What makes a nanobody better against a Bordetella holmesii GNAT-family toxin

The target is the toxin component, from the GNAT family, of a toxin-antitoxin system in Bordetella holmesii; the sequence may be one domain of it.

Target: MSTTQTWRIRALSASDLDTHLTALADVLQACVAGGASVNFLLPYSLQSATAFWRDKVRPGLQDGGVYLLAAWRGDTLEGTVQLDLDTPPNQPHRAEIRKLLVHPRARRQGLARALMLEVMVTCSP

Starting nanobody: QVQLQESGGGLVQAGGSLKLSCTASGLTISTSAVGWFRQIARKKREFVASIIGSDGTTNYLDSVKGRFIISRDDAKNTLYLQMNSLKPEDTAVYYCAADDDGLGTTNLELFDYWGQGTQVTVSS

Modelled complex:
Amino acid sequence: MSTTQTWRIRALSASDLDTHLTALADVLQACVAGGASVNFLLPYSLQSATAFWRDKVRPGLQDGGVYLLAAWRGDTLEGTVQLDLDTPPNQPHRAEIRKLLVHPRARRQGLARALMLEVMVTCSP
Amino acid sequence: QVQLQESGGGLVQAGGSLKLSCTASGLTISTSAVGWFRQIARKKREFVASIIGSDGTTNYLDSVKGRFIISRDDAKNTLYLQMNSLKPEDTAVYYCAADDDGLGTTNLELFDYWGQGTQVTVSS
Repeated sequence: MSTTQTWRIRALSASDLDTHLTALADVLQACVAGGASVNFLLPYSLQSATAFWRDKVRPGLQDGGVYLLAAWRGDTLEGTVQLDLDTPPNQPHRAEIRKLLVHPRARRQGLARALMLEVMVTCSP
Repeated sequence: QVQLQESGGGLVQAGGSLKLSCTASGLTISTSAVGWFRQIARKKREFVASIIGSDGTTNYLDSVKGRFIISRDDAKNTLYLQMNSLKPEDTAVYYCAADDDGLGTTNLELFDYWGQGTQVTVSS
């Protein structure tokens, strides 16, 4: 028997984002709703979460300014991380980590660490 | 490039007051979610106060409610934390945080940008 958590992590294109839009929206909504100890009744809808991915993230995937990794356990999308590649012109290899999101059901299982390790592999030549 | 710079920390006696400032460049505080977090020694960074960018709603950690006041000055692109009735338990490094997508409320994972931190030390 195996006790190993297995995450399939890969980069998403703009068309991949379209395919997984509902699952991405679910992760974001769950993270907003499941915030810190004072957060219990947030009115952040799936429609708003969907609009964030479609309107704020998708354009960056299309023009190459954003690199998006997603993580699956089986067929369930459970985490994301973004690299913002829109850096100063004289420092094009500097990238910013944004929206490292782990669905609450997948927290404390090493997913955030797995996503960050994959980011480091991706950024290293 | 987004930068957040905190100032105003220092040493103060219990019962005293301090006002922290956080000046931003590369983002607009008035349309962002912005807040203050703190790291007490040997503990994880915890939420203190925030302003939700779209409607200006404020949130506070229960133990600071009534003592701390978060505010912003849009003309100066600056976030403030007025800390009154300080207690030794408030001793921490205080961090300014921002989310230019306006999603942040109280959980640190939604805030993508962070300052370097400013030390607040409250002596008995």

Nobody has measured affinity here: the structures and the verdicts on binding alike are computed predictions.

The first mutant is T105G, in CDR3 (residues are numbered straight along each chain). It scores about level with the parent sequence, so the parent stays as it is. T105 has no steady contact with the target, and G105 only grazes the target's V32. Next door, the binder's T106 picks up packing on L41, while L103 loses its packing on Y44. A side chain that does little at the interface is probably cheap to remove.

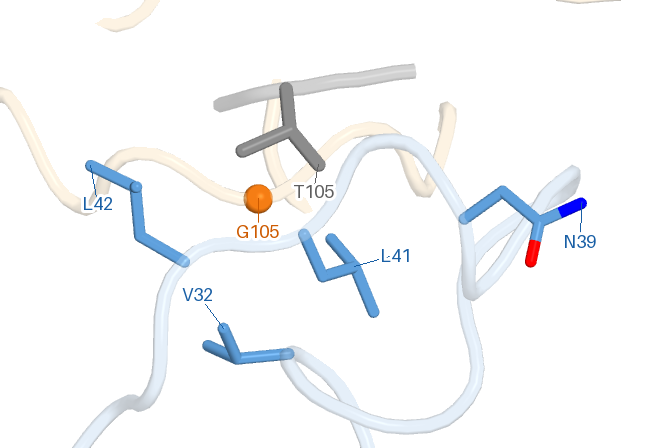
T105G in close-up, old side chain gray and new one orange, with the target's V32, N39, L41 and L42 in blue. Each close-up shows one of several predicted models, with close polar atoms joined by dashes; the text goes by what most predictions agree on, which may be fewer bonds.

Next comes D101R, also in CDR3. This mutant is far less likely to bind, by the model, and the parent is kept. D101 packs on the target's F52 and K99 and forms salt bridges with R98 and K99. With R101 the model finds no pose it can trust. The likely reason is charge: an arginine here would face two basic target residues that the aspartate attracts.

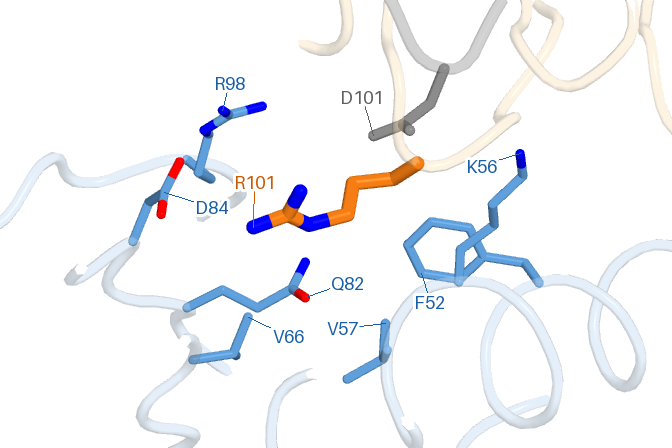
D101R in close-up, with the target's F52, K56, V57, V66, Q82, D84 and R98.

D112N is a mutation near the end of CDR3. It comes out roughly even with the parent sequence in the prediction and isn't carried forward. D112 packs on the target's R98 and K99, makes salt bridges with both, and hydrogen-bonds to the backbone of K99. N112 gives up the charge but hydrogen-bonds to K99 and to the backbone of R98. Those polar contacts may make up for the lost salt bridges.

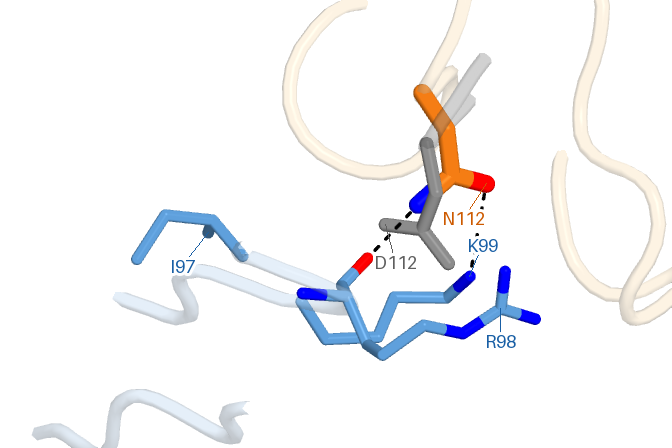
D112N in close-up, with the target's I97, R98 and K99.

The next mutant is E109G, in the same loop. It is predicted to improve binding by a large margin, and it becomes the new parent sequence. E109 has a salt bridge with the target's R107, which goes. In its place, the backbone of G109 hydrogen-bonds with the backbone of L100. The binder's T105 now hydrogen-bonds to the backbone of V32 and packs on V32 and F40, although N107 loses its hydrogen bond to the backbone of C31 and Y113 its bond to E96. Perhaps glycine, having no side chain, lets the loop sit closer to the target.

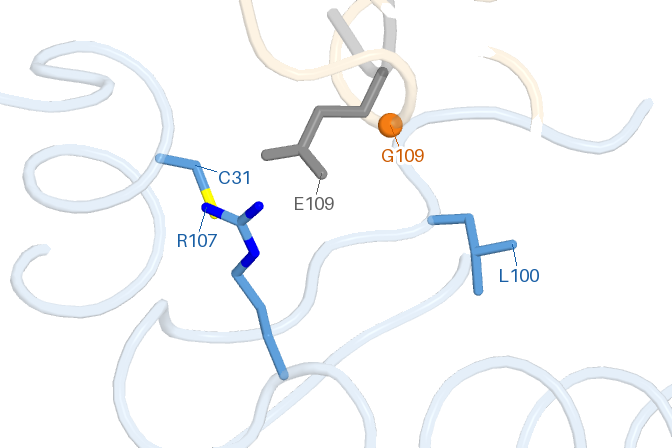
E109G in close-up, with the target's C31, L100 and R107.

T105L returns to position 105, now with G109 in place. The modelled interaction gets much weaker, and the parent stands. In this parent, T105 hydrogen-bonds to the backbone of the target's V32 and packs on V32, V38 and F40; L105 keeps only the packing on V32. N107 regains its hydrogen bond to the backbone of C31, but that doesn't rescue the mutant. Leucine's side chain can't hydrogen-bond, which may be part of the cost. T105G was tolerated earlier, but in a parent where T105 had no steady contact to lose.

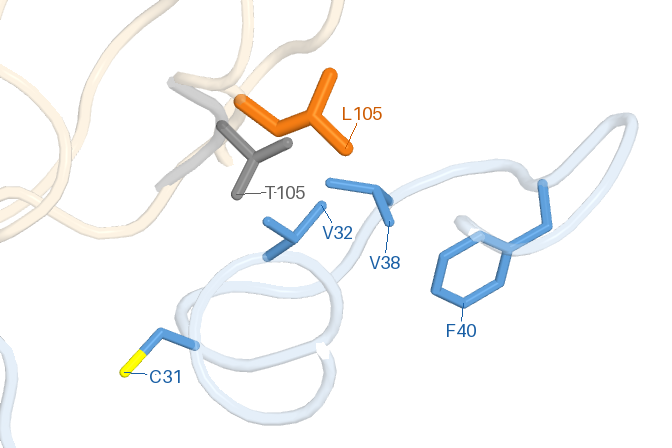
T105L in close-up, with the target's C31, V32, V38 and F40.

With Y113F, at the far end of CDR3, the mutant scores about the same as the parent sequence, which remains in place. Y113 hydrogen-bonds to the target's R98. F113 can't, but it packs on R98 instead, and the binder's N59 gains packing on N39. The aromatic ring seems able to stand in for the hydroxyl.

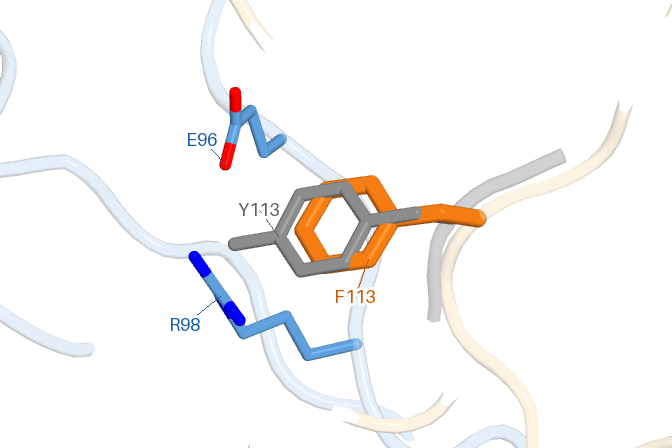
Y113F in close-up, with the target's E96 and R98.

D99W sits at the start of CDR3. It falls far behind the parent in the prediction, so D99 stays. D99 makes a salt bridge with the target's K99 (same number, different chain). For the tryptophan version the model can't settle on a dependable pose. Tryptophan is large and uncharged, so it can neither replace the salt bridge nor fill the same small space.

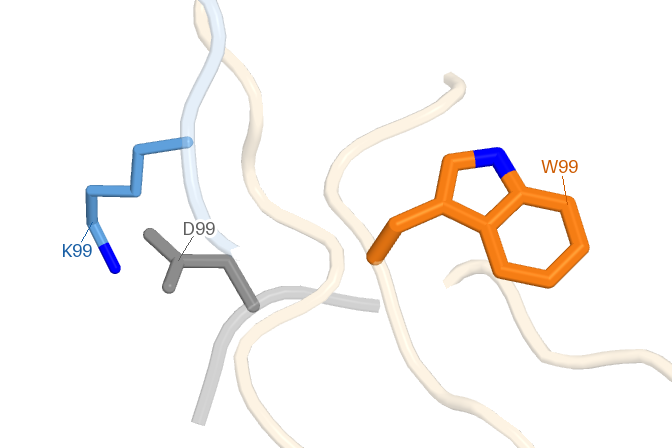
D99W in close-up, with the target's K99.

D55S moves to CDR2. By the model, this mutant is about as likely to bind as the parent sequence, and it isn't adopted. D55 packs on the target's L41, and S55 has no steady contact with the target at all. The lost contact was probably worth little: an acidic side chain gains no charge pairing from a leucine.

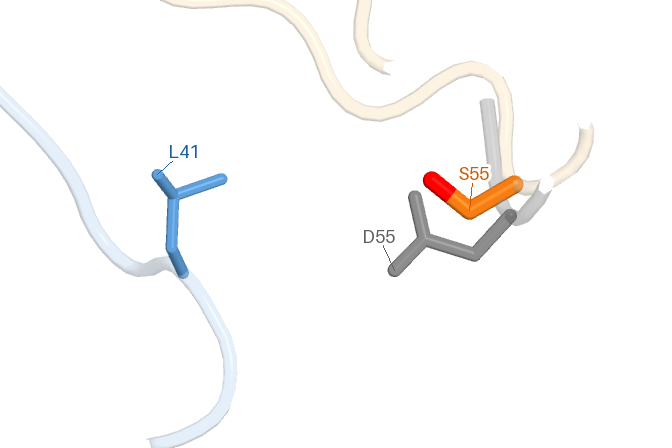
D55S in close-up, with the target's L41.

G109F puts a large side chain where the parent has glycine. It is predicted to impair binding severely, and G109 is kept. The backbone hydrogen bond with the target's L100 disappears, and F109 packs on L100 and A112 instead. T105 loses its hydrogen bond to V32 and its packing on V32 and F40, while N107 regains its bond to the backbone of C31. The bulk of the phenylalanine probably pushes the loop out of its favorable placement.

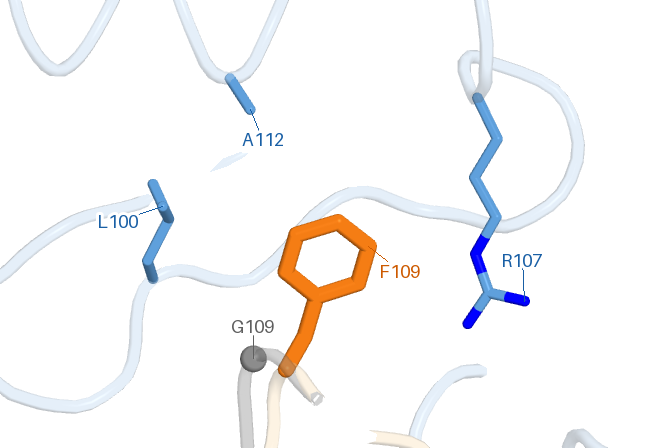
G109F in close-up, with the target's L100, R107 and A112.

D99N is a much gentler change at position 99. Even so, the mutant scores far below the parent sequence, which is unchanged. Asparagine is close to aspartate in size but has no charge, so the salt bridge with the target's K99 can't form, and the model again has no reliable pose to offer. That points to the negative charge as something this position needs.

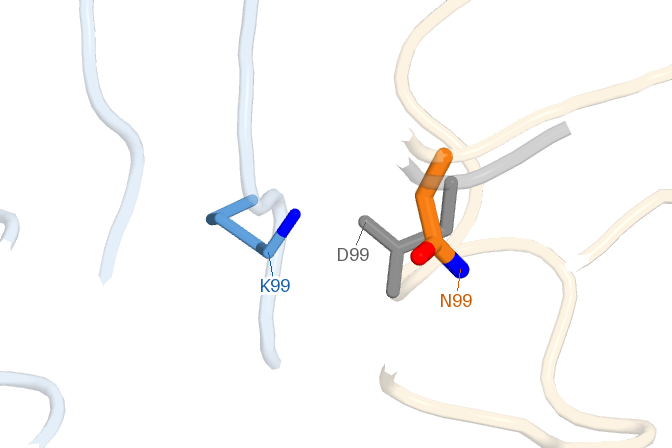
D99N in close-up, with the target's K99.

Then N107Y, in the middle of CDR3. The modelled interaction gets plainly stronger, and Y107 joins G109 in the new parent sequence. N107 packs only on the target's C31. Y107 packs on C31, L101 and R107, and hydrogen-bonds to the backbone of L100 and V102. T105 swaps its packing on F40 for packing on L41, and D100 loses its salt bridge with R98. A larger, aromatic side chain likely covers more of this mostly nonpolar patch.

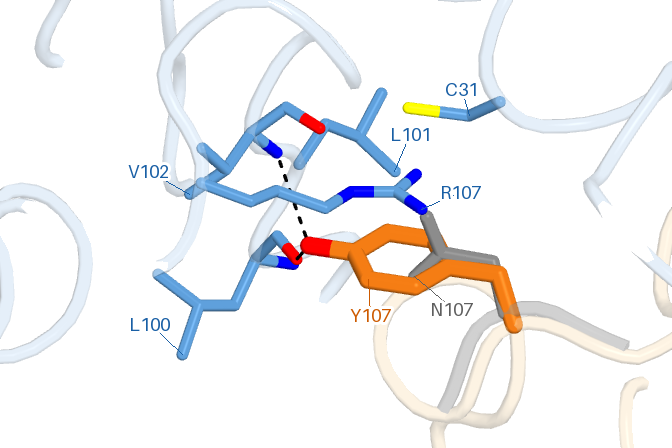
N107Y in close-up, with the target's C31, L100, L101, V102 and R107.

I52V is a small trim in CDR2. It neither gains nor loses noticeably against the parent in the prediction, and I52 stays. I52 only brushes the target's L41, whereas V52 packs on F40. T57 also gains packing on L41, and N59 a hydrogen bond to the backbone of N39. The two side chains are alike in character, which fits the small effect.

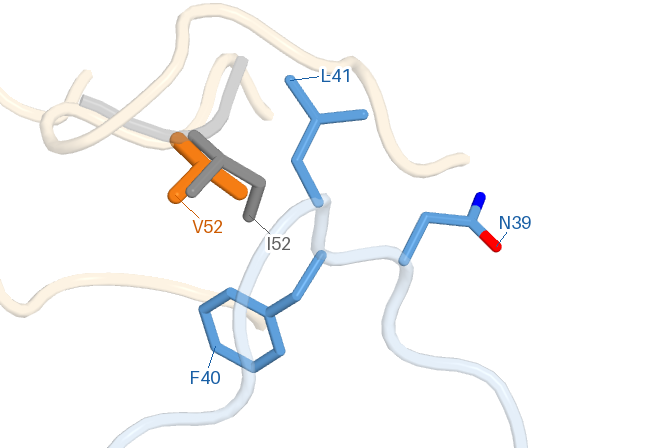
I52V in close-up, with the target's N39, F40 and L41.

Y113V goes back to position 113. This mutant is predicted to bind far worse than the parent sequence, which holds. Y113's hydrogen bond to the target's R98 is gone, and no trustworthy pose emerges for V113. Since phenylalanine was tolerated here, the missing aromatic ring is a likelier culprit than the missing hydroxyl.

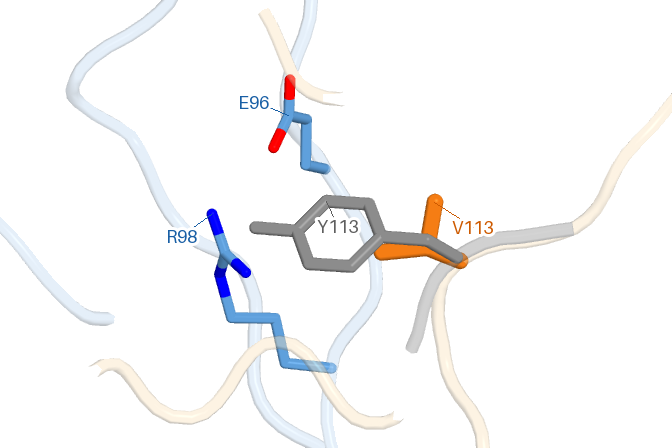
Y113V in close-up, the mutant laid onto the parent's pose, with the target's E96 and R98.

D99E keeps the negative charge at position 99 and lengthens the side chain. It too comes out far behind in the prediction, and the parent isn't changed. D99's salt bridge with the target's K99 could in principle survive, yet the model doesn't place E99 with any confidence. Charge alone therefore seems not to be enough; the extra length may not fit.

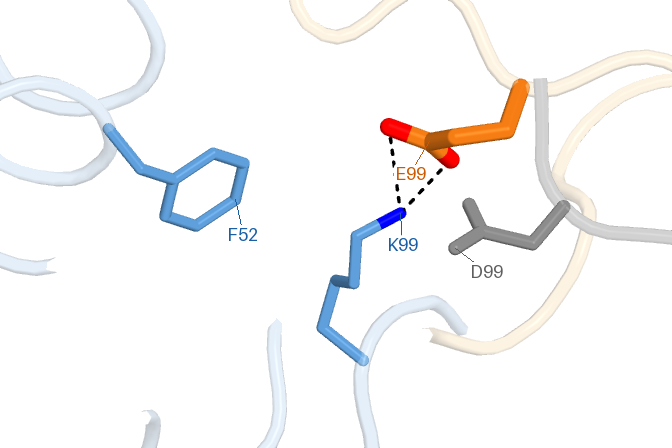
D99E in close-up, with the target's F52 and K99.

D99Y tries an aromatic side chain with a hydroxyl at the same position. By the model it is far less likely to bind than the parent sequence, so D99 remains. The salt bridge with the target's K99 is lost, and the predicted pose can't be relied on. Like tryptophan, tyrosine is bulky and lacks the charge.

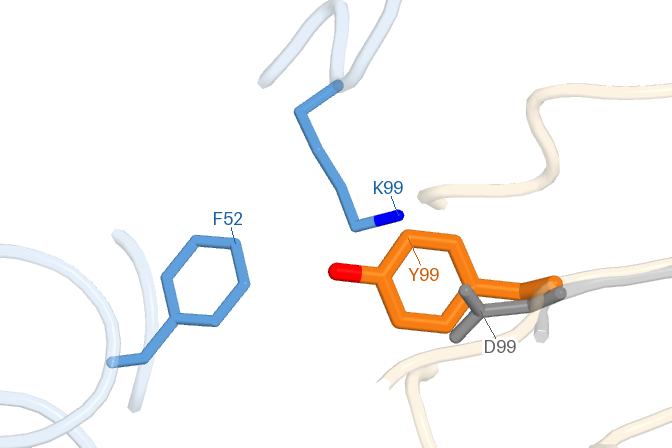
D99Y in close-up, the mutant laid onto the parent's pose, with the target's F52 and K99.

D112W is a second mutation at position 112. It scores far below the parent, and D112 is retained. In this parent, D112 packs on the target's R98 and K99, has a salt bridge with K99 and hydrogen-bonds to the backbone of K99. W112 gets no convincing pose. The small, polar asparagine was tolerated here, so tryptophan's size is a plausible problem.

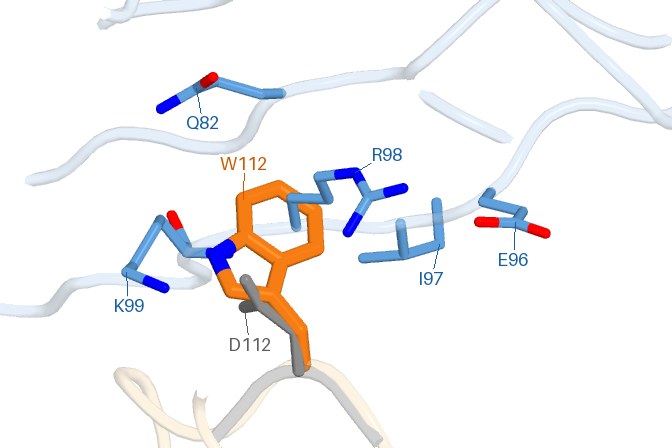
D112W in close-up, the mutant laid onto the parent's pose, with the target's Q82, E96, I97, R98 and K99.

I52R puts a positive charge in CDR2. The prediction shows no real difference from the parent sequence, and the mutation is left out. I52 hardly meets the target's L41, and R52 hardly meets F40. Elsewhere, N59 gains a hydrogen bond to the backbone of N39, D100 regains its salt bridge with R98, and T105 trades packing on L41 for V38. A side chain this loosely engaged can probably change character at little cost.

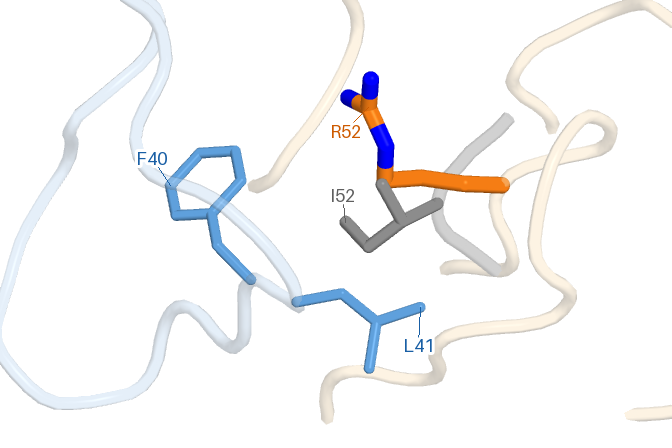
I52R in close-up, with the target's F40 and L41.

Y107F removes only the hydroxyl from Y107. The mutant ranks alongside the parent, and Y107 stays. The hydrogen bonds to the backbone of the target's L100 and V102 are lost, but F107 still packs on C31, L101 and R107 and adds V102. I52, D55 and N59 pick up packing on F40, L41 and V38, while T105 loses L41. The ring appears to matter more than the hydroxyl.

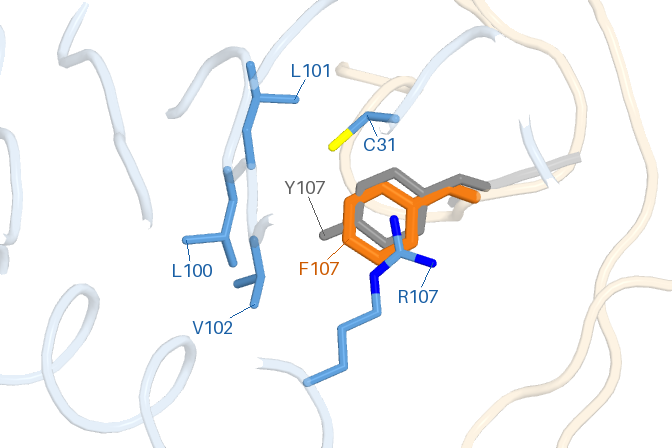
Y107F in close-up, with the target's C31, L100, L101, V102 and R107.

The overall best is therefore the starting nanobody with E109G and N107Y, predicted to bind far better than the start.

Best design: QVQLQESGGGLVQAGGSLKLSCTASGLTISTSAVGWFRQIARKKREFVASIIGSDGTTNYLDSVKGRFIISRDDAKNTLYLQMNSLKPEDTAVYYCAADDDGLGTTYLGLFDYWGQGTQVTVSS

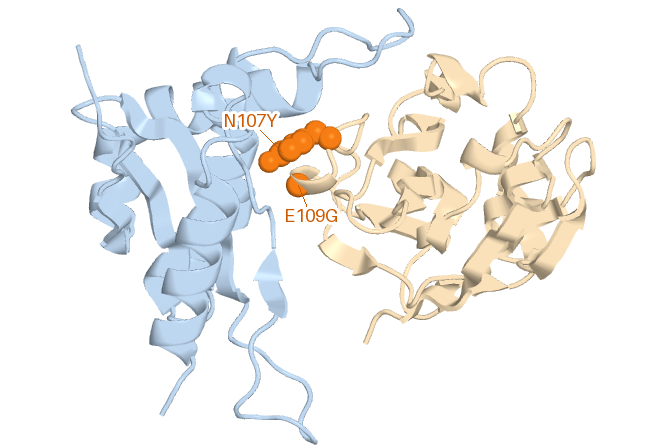
The whole complex of the best design, target pale blue and binder pale orange, with the side chains that differ from the start as orange spheres.

What this target wants, as far as the predictions go, is a CDR3 that matches two kinds of surface. Around the target's basic K56, R98 and K99, they favor acids. Position 99 is the strictest: only aspartate holds up, and asparagine, glutamate, tyrosine and tryptophan all fail. D101 should not become arginine. Position 112 wants something small and polar; asparagine did as well as aspartate, though only before G109 and Y107 were in place. Position 113 needs an aromatic ring, with or without its hydroxyl.

Along the target's C31, V32 and L100 to V102, the predictions favor glycine at 109, where both glutamate and phenylalanine do worse, and a tyrosine or phenylalanine at 107. Threonine suits 105 once G109 is present, and leucine doesn't. L103 and L110 pack on nonpolar target residues and look worth keeping, but neither was varied. In CDR2, positions 52 and 55 tolerate the changes tried, so they offer freedom more than predicted gain. The things to avoid are positive charge at 101, bulk at 99, 109 or 112, and the loss of the ring at 113.